The site on this sulfotransferase family protein from Oceanospirillales posed a mixed chemical problem. Its largely helical surface set aromatic and aliphatic side chains among arginines, so a binder had to cover a greasy patch while accommodating the positive charges beside it.

Target sequence: MISHKHRCLFIHIPKCAGTSIEHALGHFDGAESEFGGQDHRTMRTLEETGFSLNMFNSRENMSELGRRWRSKRTAHRHSNKNIRLTPEQYRDYFKFTVVRSPWARVFSVYKYSLKGDPGKVFKGTGLPRDNSFERFVDVYLGHGLLRSQMHWLKDFNGGLPYDFICKFENLHEDFKVACIKMGIEPVELPHKLQSQTADYHEHYNDELIERVGEFYREEVNLFGYCYE

The starting design, an 88-residue minibinder: KITKEELEKELEGLEKMINSVDFDEDTFKNLTEFYERMKKLMEDNDDSDEFDYEDMMFLLMFFQALIIMLASGDELDEDEWEEYFDLL

Here is the predicted structure of the unmutated complex.
Amino acid sequence: MISHKHRCLFIHIPKCAGTSIEHALGHFDGAESEFGGQDHRTMRTLEETGFSLNMFNSRENMSELGRRWRSKRTAHRHSNKNIRLTPEQYRDYFKFTVVRSPWARVFSVYKYSLKGDPGKVFKGTGLPRDNSFERFVDVYLGHGLLRSQMHWLKDFNGGLPYDFICKFENLHEDFKVACIKMGIEPVELPHKLQSQTADYHEHYNDELIERVGEFYREEVNLFGYCYE
Amino acid sequence: KITKEELEKELEGLEKMINSVDFDEDTFKNLTEFYERMKKLMEDNDDSDEFDYEDMMFLLMFFQALIIMLASGDELDEDEWEEYFDLL
């Protein structure tokens, strides 16, 4: 999500409470009901740098380069996702994100999948809506919304070019810090996030805790997460 | 600035590269299809003043990197192939 008004770039990782931040920063002003538009574009899709050899140095970078190419050539009518940065704006804008416990985020995606057809969340599967959490993890871990949070966060150099990183678990205080660092008045966020964390512990066993922690080891280590 | 003739020469070089590697049958079919679509894209714009040399150079660089990656032993699944064909 890009805000030219606030001169910021916010990377909205799915299920990290980014919709509340997008609301607070005016992302939905005048268009929310018609154009759907949470902005889940990755850092690499939004990076306004020239071509470099490191864009071709891994399968993941090549996939992101293709997405950036298509996004520049595909106009979404009446979409705030058509907003882009100049190279100068990309250099100068305040860059931030919200990260979350991978165990909590995996469960949040599971709960989201129960509201609709699982195939709409993840391409190529027709799993029943009554699938267990364990089966969901078996099939979906690492796919679609369950990619590592690093998928959204890395630039083409593999770096994290953020001025500040909020944690979902401390979001009200961390977002106030982000606002101060941006030079804007601190904005109060809704308190509804507290009820979302208590439900997932009953769905995990020791094996699932280990599997999820192992799969997301990079983000677990980088952000200092543990189960609980 | 690169010419259309230089771009066509680069594309011919990529065809030779595909044929010089012992790819599995499915990978070879998909790379050959990618090549044929690139070739058609150049031919359809052959006499057009609107031919975008920057777009074509990007696609050639992307295609070369794809061939090198697959020659090194990486594999693409069906969804990834579909995504890359959508560039064309």

All structures and outcomes here were computed, and none was confirmed by experiment.

At the start, binder helix 3 laid Phe58, Leu59, Met61, Phe62 and Ala65 across the target's Phe51, Phe56, Met62, Leu65 and Trp69. Helix 4 added Tyr84 and Leu87, while binder Asp55, Glu80 and Glu83 paired with target arginines. Each round began from the working design, the best so far, and was judged against it.

## Round 1: L59A, A65G

The predicted affinity of the L59A, A65G variant came out far behind. Binder Leu59 had rested against target Trp69, and binder Ala65 against target Phe56 and Met62. Both edits removed nonpolar surface from helix 3, a plausible cost, but the variant could not be placed reliably and neither edit could be singled out. Both were dropped.

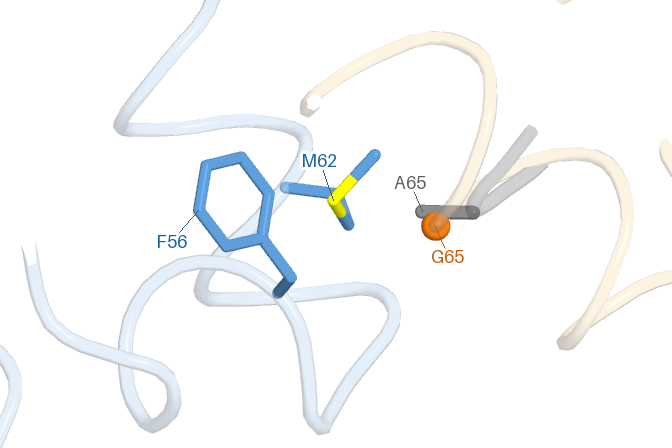
A65G beside target Phe56 and Met62, with the old side chain gray, the new one orange and target residues blue. These views use one predicted model apiece and draw its polar contacts as dashes; the text follows the consensus of the predictions, so the two can differ.

## Round 2: F58Q, E80D, L87W

The outcome of F58Q, E80D and L87W was a large loss of predicted binding. Binder Phe58 had touched target Phe51, Leu65 and Trp69, binder Glu80 had paired with target Arg59, and binder Leu87 had covered target Gly66, Trp69 and Arg70. No dependable pose emerged. A polar amide on the greasy patch, a shorter acid or an oversized indole could each have been responsible, and none was kept.

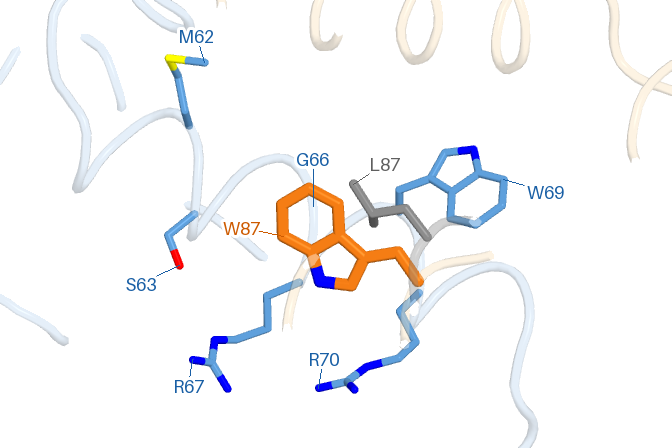
L87W with the surrounding target residues, including Gly66, Trp69 and Arg70.

## Round 3: L59D, E75R

L59D with E75R was modelled as a strongly affinity-reducing change and was discarded. Binder Leu59 had contacted target Trp69, and binder Glu75 had made a backbone hydrogen bond to target Arg59. The new contacts were uncertain, but burying a carboxylate against an indole is generally costly, and the added arginine may have repelled Arg59.

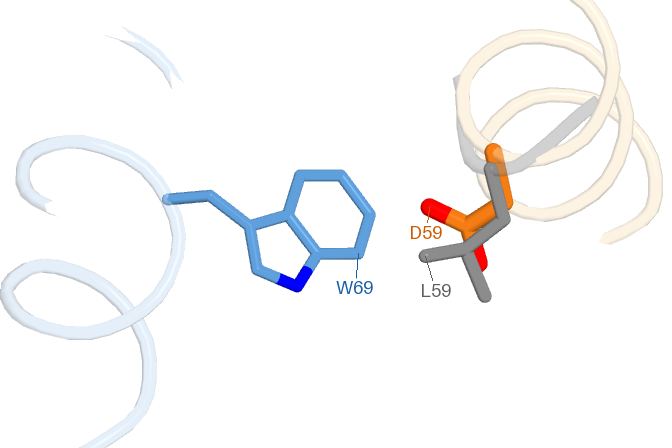
L59D beside target Trp69, with the variant laid onto the earlier design's pose.

## Round 4: F58M, E83D

In computed affinity, the F58M, E83D variant fell behind the working design. Binder Glu83 had hydrogen-bonded to target Ser63 and formed salt bridges with Arg67 and Arg70, partners that aspartate might struggle to reach. Methionine kept binder position 58 nonpolar but gave up the ring beside target Trp69. Without a trustworthy pose these remained guesses, and the starting design stayed.

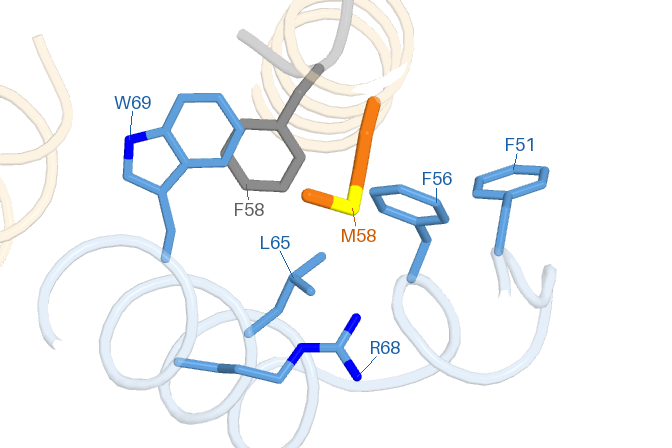
F58M among target Phe51, Phe56, Leu65, Arg68 and Trp69.

## Round 5: A65G, E75Q

A65G with E75Q brought no real change in predicted binding and was not adopted. Binder Gly65 only grazed target Phe56 and Met62, while binder Gln75 kept the backbone hydrogen bond to target Arg59. Elsewhere, binder Glu83 lost its salt bridge to target Arg67. Since glycine was tolerated here, it seemed unlikely to explain round 1 alone.

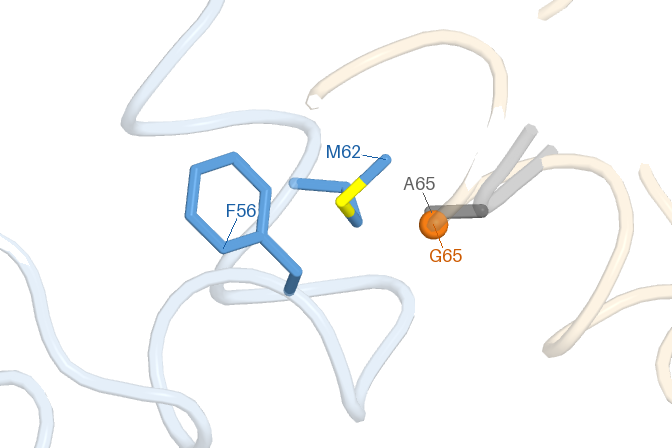
A65G next to target Phe56 and Met62.

## Round 6: M69L, Y84F

M69L with Y84F was predicted to enhance affinity, and the variant became the working design. Binder Leu69 lay against target Arg59, as the methionine had. Binder Phe84 kept the tyrosine's contact with target Ser63 and also reached Met62, though binder Glu83 lost a backbone hydrogen bond to target Arg70. Removing the hydroxyl may have let the ring settle on nonpolar surface, but the edits were not tested separately.

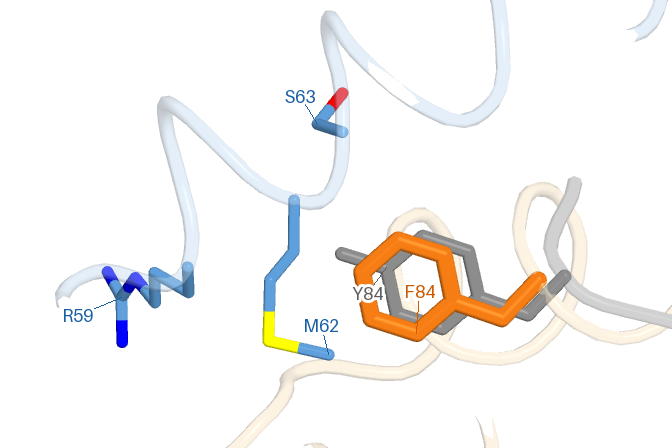
Y84F with target Arg59, Met62 and Ser63.

## Round 7: S72A, D74E

The modelled affinity of the S72A, D74E variant came out even, so neither edit was kept. Binder position 72 had no stable target contact with either side chain, and Glu74 preserved the salt bridge that Asp74 made to target Arg59. Binder Leu69 shifted from target Arg59 to Met62 without evident benefit.

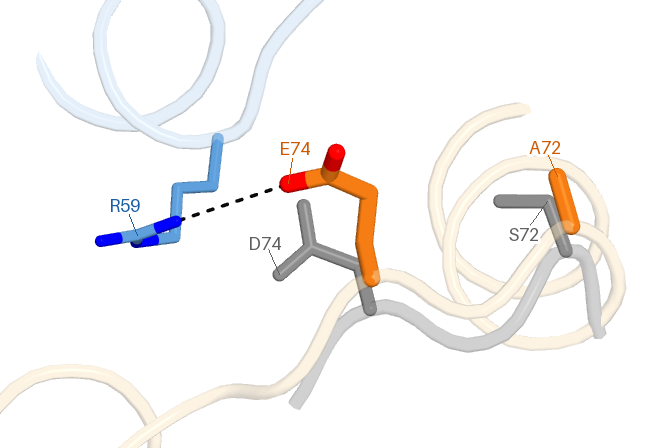
D74E and S72A with target Arg59.

## Round 8: F58M, E83A, L87Y

The result of F58M, E83A and L87Y was a large loss of computed binding, and the set was rejected. No reliable complex was obtained. Alanine could not reproduce binder Glu83's polar links to target Ser63 and Arg67, and tyrosine may have crowded the spot where binder Leu87 met target Gly66 and Arg70. The ring of binder Phe58 was also missing again.

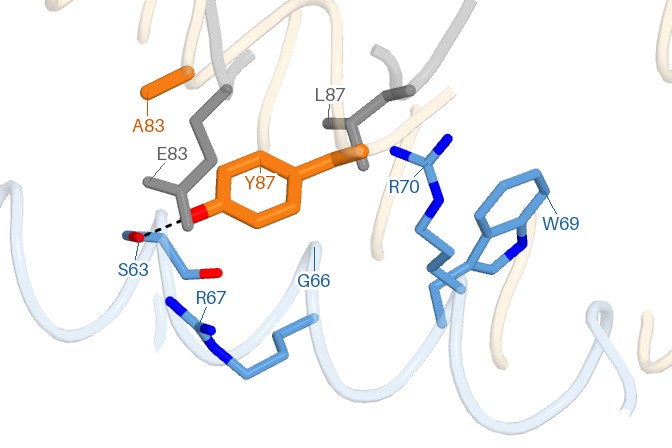
L87Y and E83A with target Ser63, Gly66, Arg67, Trp69 and Arg70.

## Round 9: E33K, D74E

E33K with D74E was affinity-neutral in the prediction and was left behind. The charge reversal fell on binder helix 2, where neither side chain engaged the target steadily. Binder Glu74 again paired with target Arg59, suggesting that this loop could accommodate either length of acid.

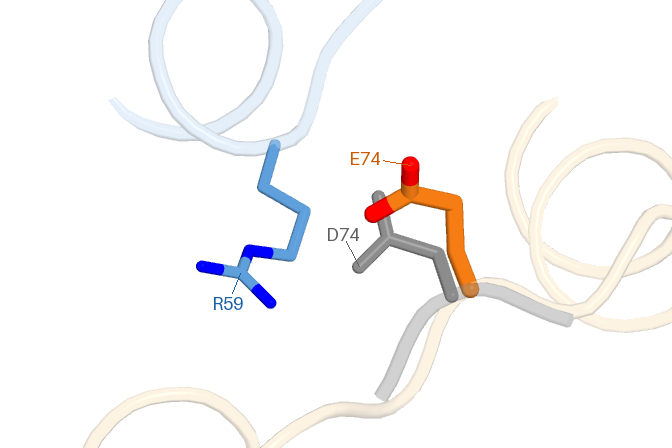
D74E beside target Arg59.

## Round 10: F28K, A65G

The predicted affinity of the F28K, A65G variant came out ahead, and both edits were carried forward. Binder position 28, on helix 2, had no lasting target contact before or after, and Gly65 largely withdrew from target Phe56 and Met62. Binder Asp55, Leu69 and Asp74 gained packing against target Arg73, Met62 and Arg59 respectively, while binder Leu87 lost touch with target Arg70. The binder may have reseated, but contacts at the edited positions did not explain the gain.

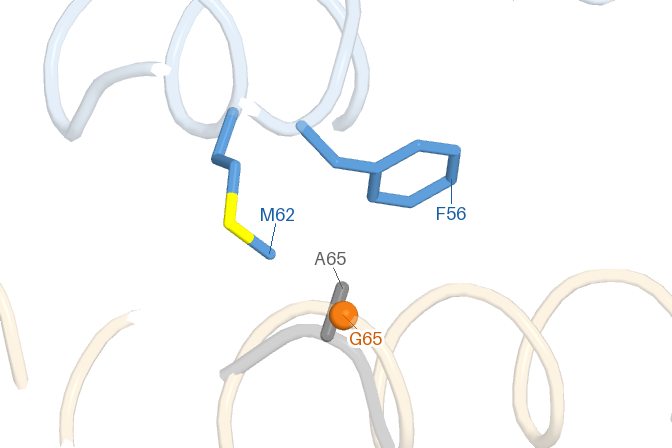
A65G with target Phe56 and Met62.

## Round 11: K4I, D74E

K4I and D74E left modelled binding essentially unchanged and were not retained. Binder position 4, on helix 1, remained outside the interface. Binder Glu74 held the salt bridge to target Arg59 but lost the aspartate's packing against it, so charge appeared to matter more than exact fit.

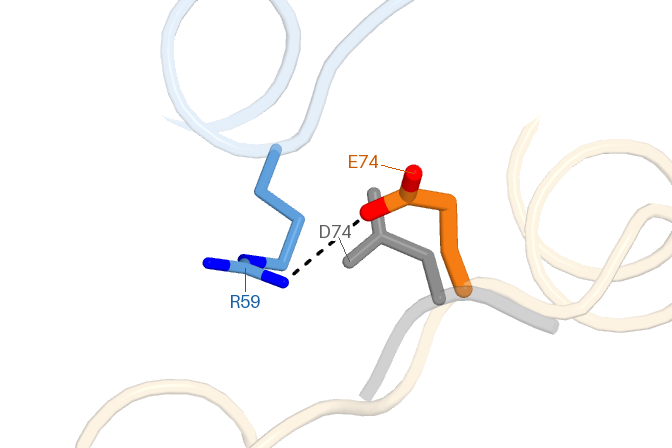
D74E and target Arg59.

## Round 12: F58I, L59F, F62I

Together, F58I, L59F and F62I sharply reduced predicted affinity and were discarded. Binder Phe58 had lain against target Leu65 and Trp69, binder Leu59 against Trp69, and binder Phe62 against target Met62. All the replacements were hydrophobic, yet the variant found no convincing pose. Shape probably mattered, and the beta-branched isoleucines may also have strained the helix.

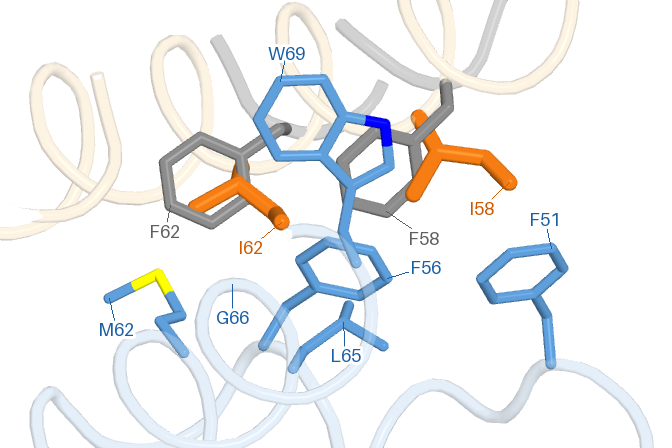
F62I and F58I with target residues including Phe56, Met62, Leu65 and Trp69.

## Round 13: L66A, S72A

The L66A, S72A variant came out behind in expected affinity, and the working design stood. Binder position 66 only brushed target Met62 as either leucine or alanine, and position 72 still had no steady partner. Binder Phe58 and Phe62 gained hydrophobic contacts, but binder Asp55 lost packing against target Arg73, as did binder Leu69 and Asp74 against target Arg59. The cost may therefore have been indirect, through a shift in how helix 3 sat.

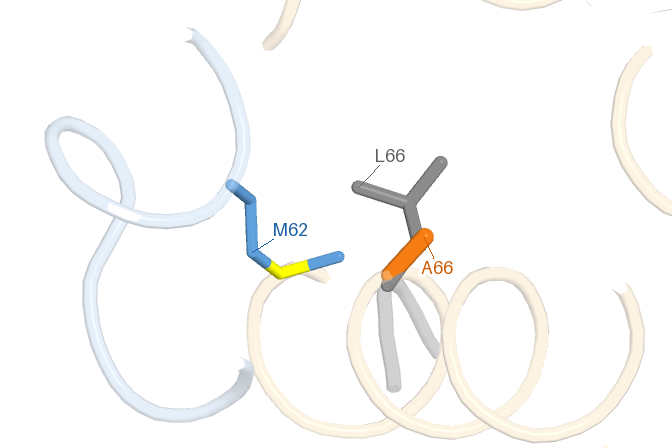
L66A near target Met62.

## Round 14: G13E, Y53N, M57L

The outcome of G13E, Y53N and M57L was a gain in predicted binding, and all joined the working design. Neither binder position 13, on helix 1, nor 53 and 57, on helix 3, contacted the target steadily before or after. However, in a binder loop, Glu50 gained a backbone hydrogen bond to target Arg73, and the binder's own Phe51 settled against target Trp69 and Arg73. The edits may have repositioned that loop, though which mattered was unresolved.

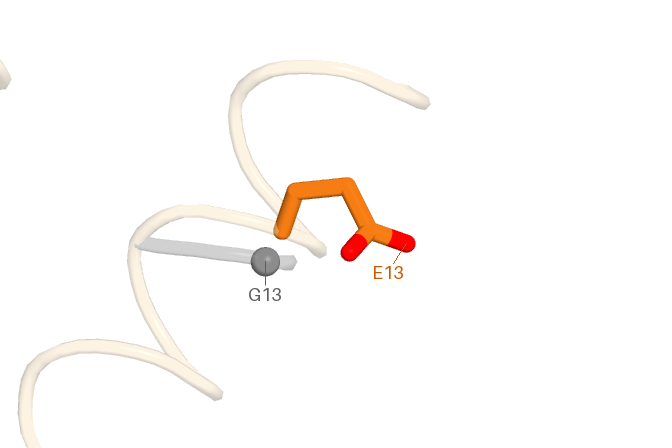
G13E, with no target residue close enough to be drawn.

## Round 15: K1G, D47K

K1G with D47K was computed to be affinity-neutral and was not kept. Both positions lay in binder loops and had no persistent target contact in either form, consistent with the lack of effect.

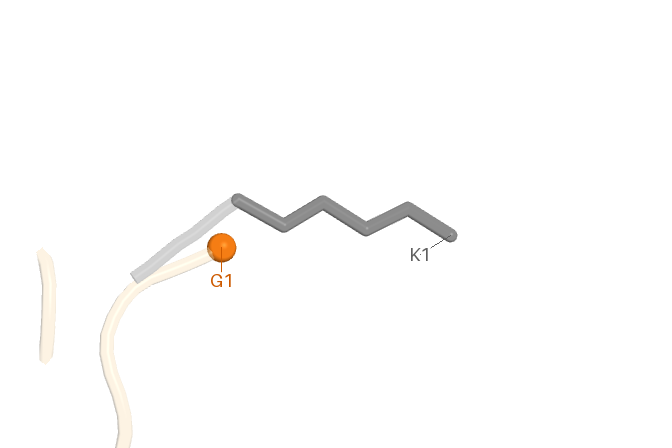
K1G, with no target residue near enough to show.

## The final design and what the target wants

The best design came from round 14, carrying G13E, F28K, Y53N, M57L, A65G, M69L and Y84F. Its predicted binding was far better than the starting design's, and its interface was modelled with confidence.

Final sequence: KITKEELEKELEELEKMINSVDFDEDTKKNLTEFYERMKKLMEDNDDSDEFDNEDMLFLLMFFQGLIILLASGDELDEDEWEEFFDLL

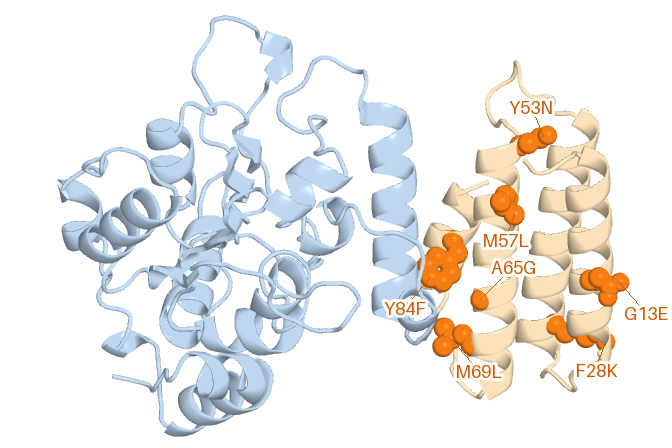
The whole final complex, with the target pale blue, the binder pale orange and side chains that differ from the start as orange spheres.

The predictions favored a well-fitted hydrophobic center: binder Phe58, Leu59 and Phe62 over target Phe51, Met62, Leu65 and Trp69, with binder Leu87 over target Gly66. Binder Leu69 and Phe84 extended the cover around target Met62, while binder position 65 could be alanine or glycine. At the rim they favored acids, with binder Asp55 facing target Arg73, binder Glu83 facing target Arg67, and binder Glu80 and either acid at 74 facing target Arg59. The binder loop at Glu50 and Phe51 added contact near target Arg73, a reason to explore edits outside the interface too.

The predictions disfavored variants that replaced binder Phe58 or Leu59, shortened Glu83, put a large aromatic at 87 or trimmed Leu66. Each of those edits came with others, so the cautions apply most firmly to the combinations tried.